The starting design is an antibody Fv whose heavy and light chains both rest on the target, a 4Fe-4S ferredoxin-type domain-containing protein from Chloroflexota. Its structures and all effects on binding are a model's best guesses, not measurements.

Target sequence: MPDHPTPIKIPQVDEERCQVCRKCVARKVCRVKAIVAIDPGEPPFVDASLCYGCLVCVPACPYEAIVV

Starting design, numbered sequentially along each chain: VH: DVKLVESGGGLVKLGGSLKLSCAASGFTFSDYWMSWVRQTPEKRLELVAVISQGGLDKYYPDTVKGRFTISRDNAQNTLYLQMSSLKSEDTALYYCARLVIDYGMAMDYWGQGTTLTVSS VL: DVVMTQTPLSLPVSLGDQASISCRSSQSFDDDFLGDYLHWYLQKPGQSPKLLIYKASNRASGVPDRFSGSGSGTDFTLKISRVEAEDLGVYFCSQGLFLLPTFGGGTKLEIK

Predicted complex (target, then binder):
């Protein structure tokens, strides 16, 4: 199968699915710390300027709150 | 004793459709991402679909996107692959595989596969 | 797409030999990252693939300690310290990034 350059896919937080976990697993697996939580009690967001698009955070969230 | 059993393979004409099933037992099916992986006649392994635990999120490589749909019925412990617009390149042995997130998306259990042959 | 390149394509051995199989990724991150998503599978003749090594160096359940995995960066190695007849088959490396795992082309371990 020929490979084409894959566009970088930046994930997003689905705020309806997010449970605002105290210790967010998706944030813990992100090595570049692109998933940012500023205010306690609010869902985090993805900083697109930091994200590599590796998408390891997507399966890490047990509530399926990280979507592409 | 994890068990995955695929069924539904067969001979299909170009442009045809077929639905594969995978019956799961021996584990809590709804706790796992699941996948379909095919092995071509040249013996190459290619992932064709993944689905999240609740079935809310589904992902496909470009080679099958728009033609294949993965789905699951967690009440019946069954994974499905609906295939349409079949091409000769889709001829393969299709495996159902369990993904383990904590293992870095390794596939720790595979079924024995079901064969799809696409004929002209 | 991340391309996984395995060498050699075929590896003839005598029983009792040490065997070494290489896997190289087309995509690079920091030295430790890819290893957390790099896996090895063995497909014995007539069987489906079975997980052998996960996260570069961890043996799956029931895998003998003569199998070891190592590597970092883009380069990973599977070693078999003393090949036995039950080890023959095709070895695939795989990466689990980008939601869609990809596989190397396989290395056939066979008797010379």
């Amino acid at each position: 199968m020929p490979d084409h350059p894959t566009p970088i896919k930046i994930p997003q937080v689905d705020e309806e699915r997010c449970q605002v976990c105290r210790k967010c697993v998706a944030r813990k697996v992100c090595r570049v710390k692109a998933i940012v939580a500023i205010d306690p009690g609010e869902p985090p967001f993805v900083d697109a300027s930091l994200c590599y698009g590796c998408l390891v955070c997507v399966p890490a969230c047990p509530y399926e709150a990280i979507v592409v | 004793d994890v068990k995955l059993v695929e069924s539904g393979g067969g001979l299909v004409k170009l442009g045809g459709s077929l639905k594969l099933s995978c019956a799961a037992s021996g584990f809590t099916f709804s706790d796992y991402w699941m996948s379909w992986v095919r092995q071509t006649p040249e013996k190459r392994l290619e992932l064709v679909a993944v689905i999240s635990q609740g079935g809310l999120d589904k992902y496909y490589p470009d080679t099958v996107k728009g033609r294949f749909t993965i789905s699951r019925d967690n009440a019946q412990n069954t994974l499905y692959l609906q295939m349409s617009s079949l091409k000769s390149e889709d001829t393969a042995l299709y495996y159902c595989a369990r993904l383990v997130i904590d293992y870095g998306m390794a596939m720790d259990y595979w079924g024995q596969g079901t064969t799809l042959t696409v004929s002209s | 797409d991340v391309v996984m390149t395995q060498t050699p394509l075929s590896l003839p051995v005598s029983l009792g030999d040490q065997a070494s199989i290489s896997c190289r990724s087309s995509q690079s991150f920091d030295d430790d990252f890819l290893g957390d998503y790099l896996h090895w599978y063995l497909q014995k003749p007539g069987q489906s693939p079975k997980l052998l090594i996960y996260k570069a160096s961890n043996r799956a359940s029931g895998v003998p300690d003569r199998f070891s995995g190592s590597g970092s960066g883009t380069d990973f190695t599977l070693k078999i310290s003393r090949v036995e007849a039950e080890d023959l088959g095709v070895y695939f490396c795989s990466q689990g990034l980008f939601l869609l795992p990809t596989f190397g082309g396989g290395t056939k371990l066979e008797i010379k």

Heavy Trp33 and CDR-H3 lie against a target helix at Val58 and Pro59, while CDR-H2 meets the loop residues Arg17, Glu64 and Val68. The light chain covers the target from Tyr52 to Val56, and light Asp30 and Asp36 form salt bridges with target Arg31.

## Heavy D57N and I101L

With heavy D57N and I101L, predicted affinity is higher, and this variant becomes the working design. Heavy Asp57 pairs with target Arg17 but sits near the like charge of Glu64. Neutral asparagine hydrogen-bonds to both Arg17 and the Glu64 backbone, plausibly relieving repulsion. Heavy Leu101 keeps isoleucine's contact with target Pro59, and heavy Tyr59 gains a bond to the target Val68 backbone. Neither change can be credited alone.

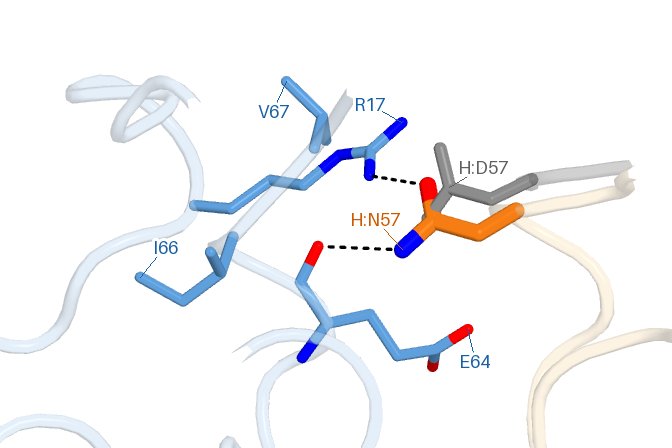
Heavy D57N near target Arg17 and Glu64, with the old side chain gray, the new one orange and target residues blue. Throughout, dashed lines are the polar contacts of just the one model drawn; only those that persist from model to model count as bonds in the text.

## Light F98H

Light F98H, in CDR-L3, weakens the modelled interaction and is dropped. Histidine keeps the packing and backbone bond with target Cys54, but trades phenylalanine's packing on Gly53 for a hydrogen bond to its backbone. A nonpolar ring seems to suit this loop better.

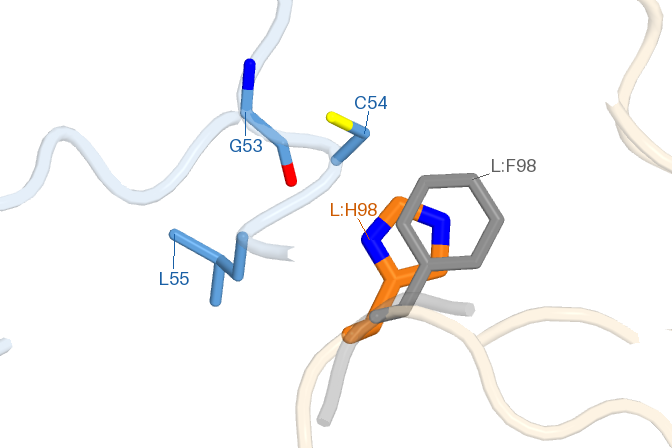
Light F98H beside target Gly53, Cys54 and Leu55.

## Heavy L101F

The heavy L101F variant is predicted to bind more tightly, so the change is kept. Leucine packs only on target Pro59, whereas phenylalanine also reaches Val29 and Ala60. The larger ring probably buries more of this nonpolar helical surface.

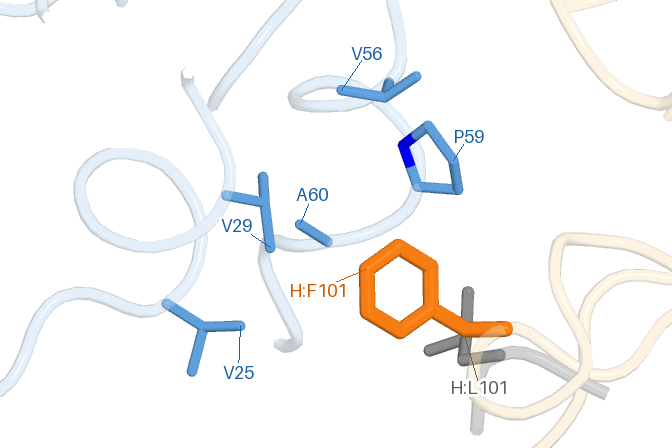
Heavy L101F among target Val29, Pro59 and Ala60.

## Light S28R

Light S28R leaves predicted affinity about the same and is not adopted. Serine in CDR-L1 only grazes target Asp3 and His4, while arginine packs on Asp3 and forms a salt bridge. Such a pair at the interface edge may gain little over contact with water.

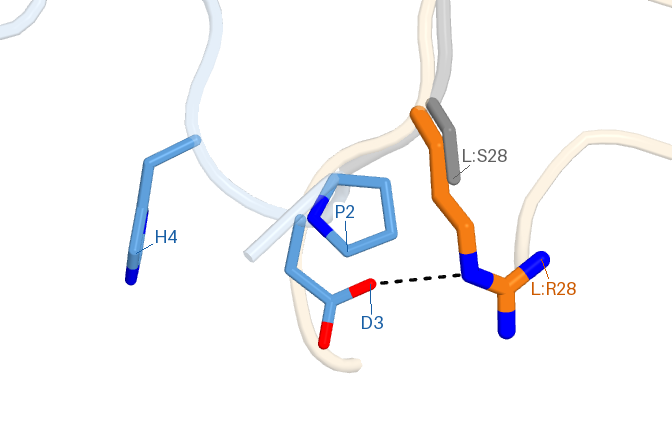
Light S28R near target Asp3 and His4.

## Heavy L56Y and N57L

The modelled interaction gets stronger with heavy L56Y and N57L, and both enter the working design. Heavy Tyr56 retains leucine's contacts with target Arg17 and Glu64 and adds a hydrogen bond to Asp14. Heavy Leu57 gives up asparagine's hydrogen bonds to pack on target Glu64 and Val67. Longer polar reach, added nonpolar contact or both could be responsible.

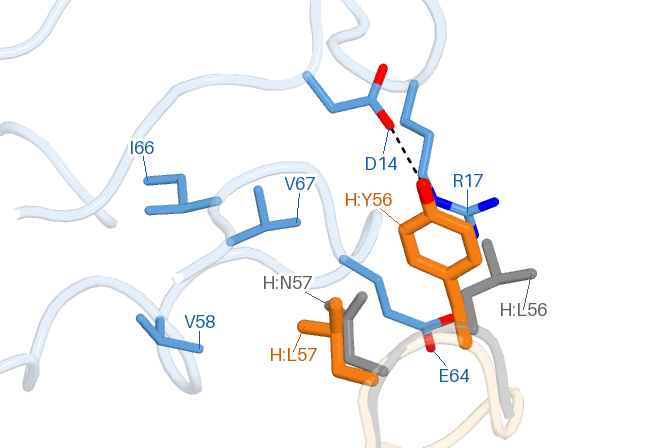
Heavy L56Y and N57L with target Asp14, Arg17, Glu64 and Val67.

## Heavy Y56L and L57Y

Swapping these residues, with heavy Y56L and L57Y, gives a variant that is far inferior by the score and is discarded. Heavy Tyr57 still packs on target Glu64 and Val67 and bonds to the Glu64 backbone, but position 56 loses its bonds to Asp14 and Glu64. The heavy Tyr59 bond and light Asp30 salt bridge also disappear, suggesting a wider disturbance.

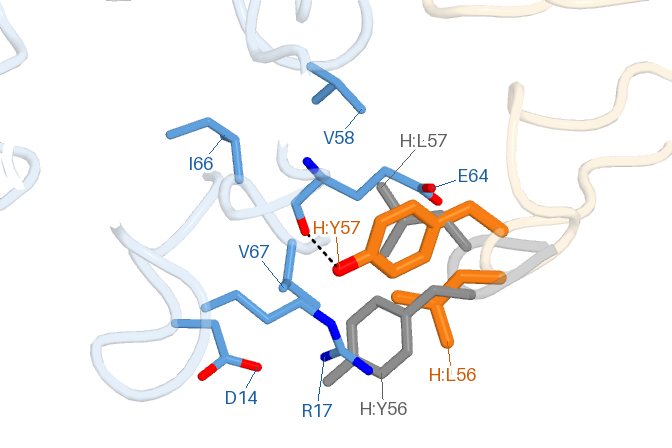
Heavy Y56L and L57Y with target Asp14, Arg17, Glu64 and Val67.

## Light L97T and L99G

For light L97T with L99G, predicted affinity is lower, and neither is kept. Light Thr97 packs on target Val56, which leucine only brushes. Glycine, however, has no side chain to replace light Leu99 against target Leu55 and Val58, and light Phe98 comes off Gly53. The lost packing likely outweighs the gain.

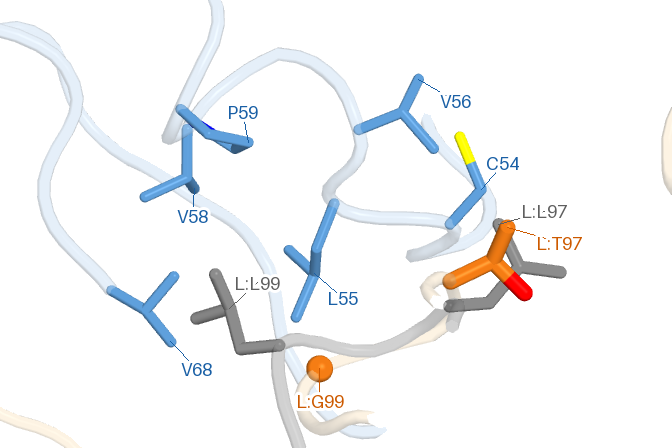
Light L97T and L99G near target Leu55, Val56 and Val58.

## Heavy S52D and light F29S

Combining heavy S52D with light F29S makes the modelled interaction much weaker, so both are rejected. Heavy Ser52 hydrogen-bonds to target Glu64, and light Phe29 packs on target Tyr52. The variant cannot be placed reliably, so its contacts are unknown. An acid facing Glu64 and the loss of a ring are both possible causes.

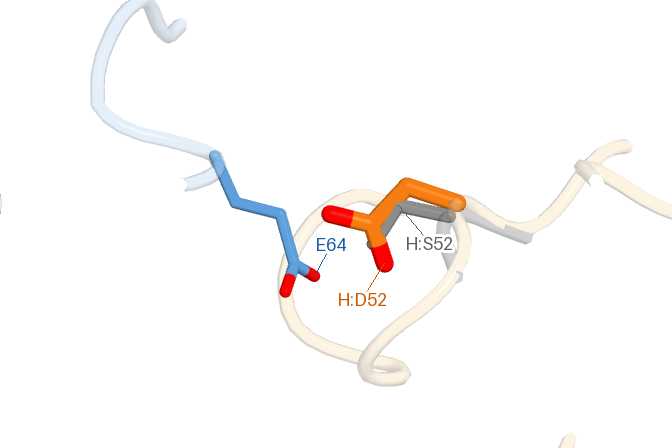
Heavy S52D near target Glu64, with the variant laid onto the earlier design's pose.

## Heavy M105F

Heavy M105F makes no clear difference to the score, and methionine stays. Both side chains pack on target Pro59, and light Phe29 picks up Cys54. The ring finds no new partner of its own, which may explain the tie.

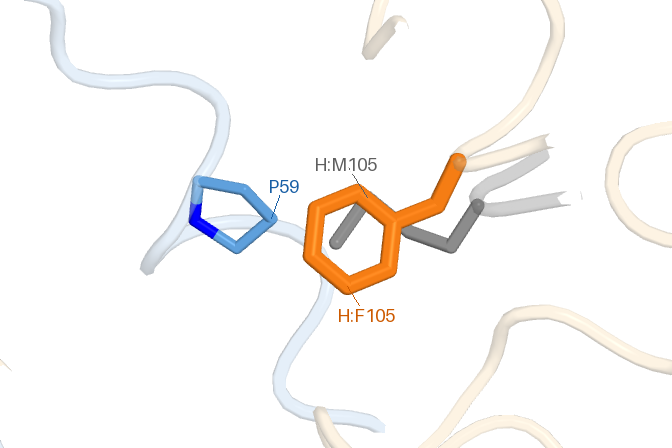
Heavy M105F against target Pro59.

## Heavy S52N and light F98L

The variant carrying heavy S52N and light F98L is predicted to bind far more weakly and is set aside. It alters the serine that bonds to target Glu64 and the ring that covers Gly53 and Cys54. No dependable pose emerges to show which change matters more.

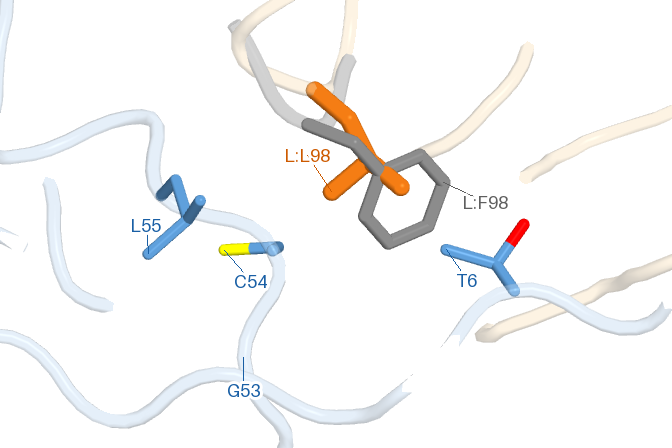
Light F98L near target Gly53 and Cys54, with the variant laid onto the earlier design's pose.

## Heavy S52T and G54E

Predicted affinity is much lower with heavy S52T and G54E, and the working design stands. Threonine preserves serine's contacts with target Glu64, and heavy Glu54 preserves glycine's backbone bond to it, so the contacts do not explain the drop. Crowding, loop strain or the added charge near Glu64 could contribute.

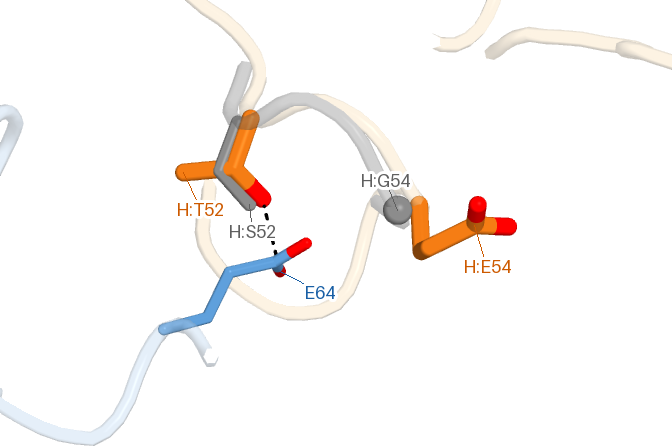
Heavy S52T and G54E beside target Glu64.

## Heavy Y59R and light Y37L

Heavy Y59R together with light Y37L is far inferior by the score and goes no further. Arginine loses tyrosine's packing and hydrogen bond at target Val68, and light Leu37 hardly reaches Val56, where tyrosine packs. Despite some new packing elsewhere, heavy Tyr56 loses its bond to target Asp14. The rings may help seat their neighbours.

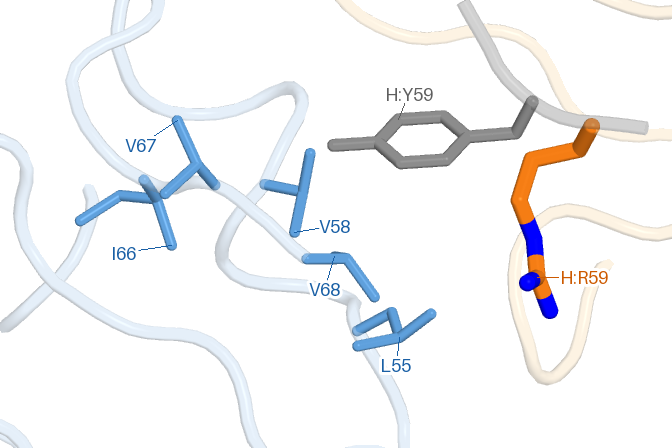
Heavy Y59R near target Leu55 and Val68.

## Heavy L57N and F101V

With heavy L57N and F101V, the modelled interaction is much weaker, and neither carries forward. Asparagine only skims target Glu64 and Val67, without regaining its earlier hydrogen bonds. Valine keeps target Pro59 but misses Ala60, and light Asp30 loses its salt bridge. Reduced nonpolar contact is a likely cause.

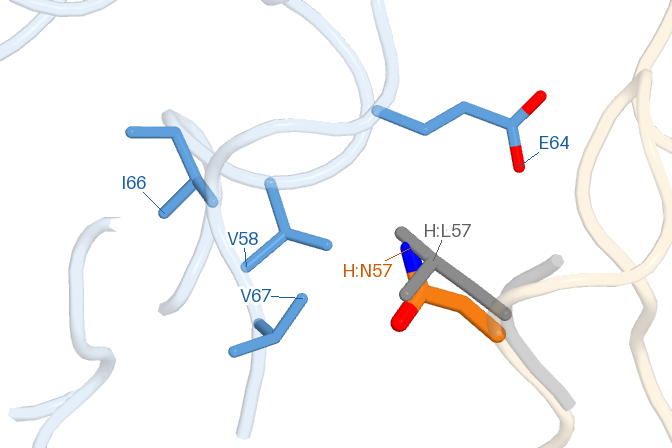
Heavy L57N near target Glu64 and Val67.

## Light F33L

The light F33L variant is predicted to bind about as tightly as the working design, which keeps phenylalanine. Leucine holds on to target Arg31 and exchanges Cys54 for Tyr52, apparently an even trade.

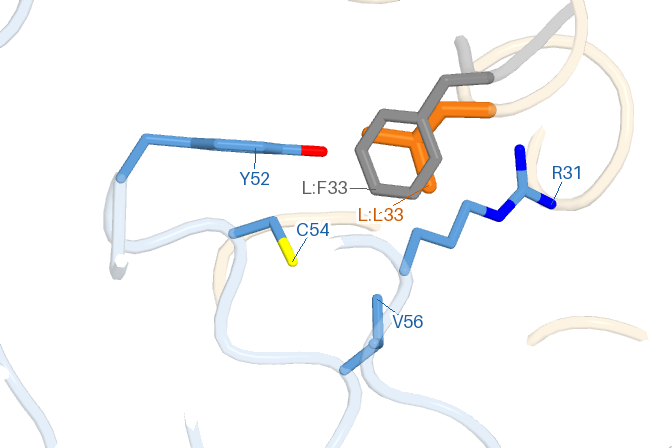
Light F33L among target Arg31, Tyr52 and Cys54.

## Light F98T and L99I

Light F98T and L99I together give much lower predicted affinity and are abandoned. Threonine loses the packing on target Gly53 and Cys54 and the backbone bond, while isoleucine keeps Leu55 but trades Val58 for Val68. The pose shifts, separating heavy Phe101 from target Ala60 and heavy Met105 from Pro59. CDR-L3 thus appears to help position both chains.

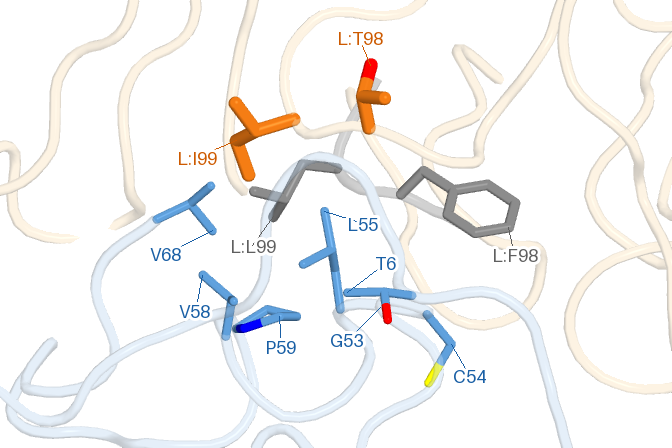
Light F98T and L99I near target Gly53, Cys54, Leu55, Val58 and Val68.

## Light F29Y

Light F29Y leaves the modelled interaction essentially unchanged and is not retained. Either ring packs on target Tyr52, and the added hydroxyl makes no new bond.

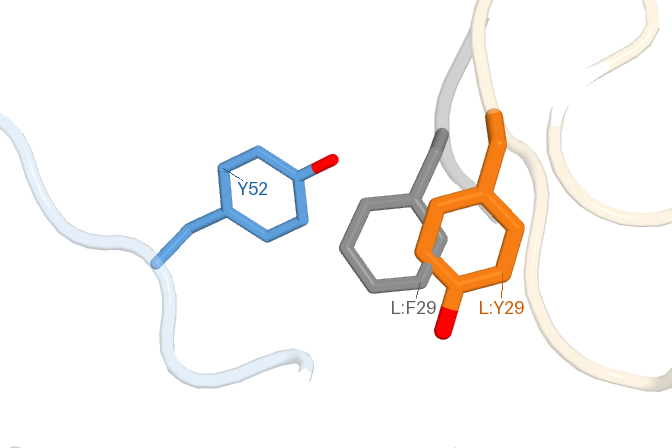
Light F29Y against target Tyr52.

## The resulting design

The best design carries heavy L56Y, D57L and I101F, with the light chain unchanged. It is predicted to bind far more tightly than the start, with moderate confidence in the modelled interface.

Final design: VH: DVKLVESGGGLVKLGGSLKLSCAASGFTFSDYWMSWVRQTPEKRLELVAVISQGGYLKYYPDTVKGRFTISRDNAQNTLYLQMSSLKSEDTALYYCARLVFDYGMAMDYWGQGTTLTVSS VL: DVVMTQTPLSLPVSLGDQASISCRSSQSFDDDFLGDYLHWYLQKPGQSPKLLIYKASNRASGVPDRFSGSGSGTDFTLKISRVEAEDLGVYFCSQGLFLLPTFGGGTKLEIK

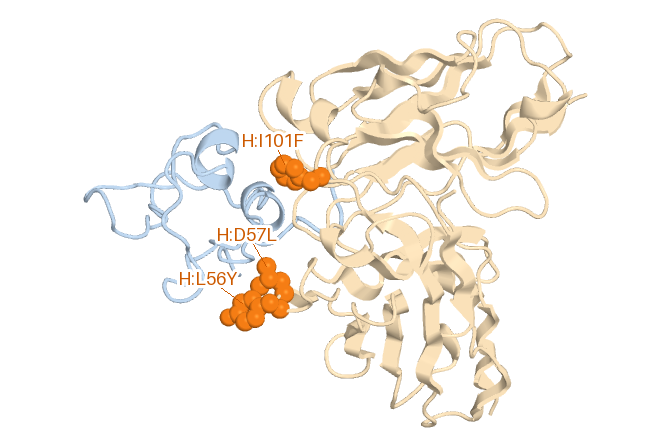
The final complex, with the target pale blue, the binder pale orange and side chains that differ from the start as orange spheres.

## What this target wants

The predictions favor nonpolar cover over target Gly53 to Ala60. Single changes support phenylalanine at heavy 101, on Pro59 and Ala60, and at light 98, on Gly53 and Cys54. Heavy Trp33 and Met105 and light Tyr37 and Leu99 complete this surface, with light Asp30 and Asp36 pairing with target Arg31 alongside.

Around target Glu64, they favor small residues at heavy 52 and 54, tyrosine at 56 reaching Asp14, leucine at 57 against Val67, and tyrosine at 59 on Val68. These preferences rest on paired changes, so each is less certain.

Light 28, 29 and 33 and heavy 105 accept the single changes tried, without predicted gain. The predictions argue against adding acid or bulk at heavy 52 and 54, swapping heavy 56 and 57, and trading the central hydrophobic side chains for smaller or more polar ones.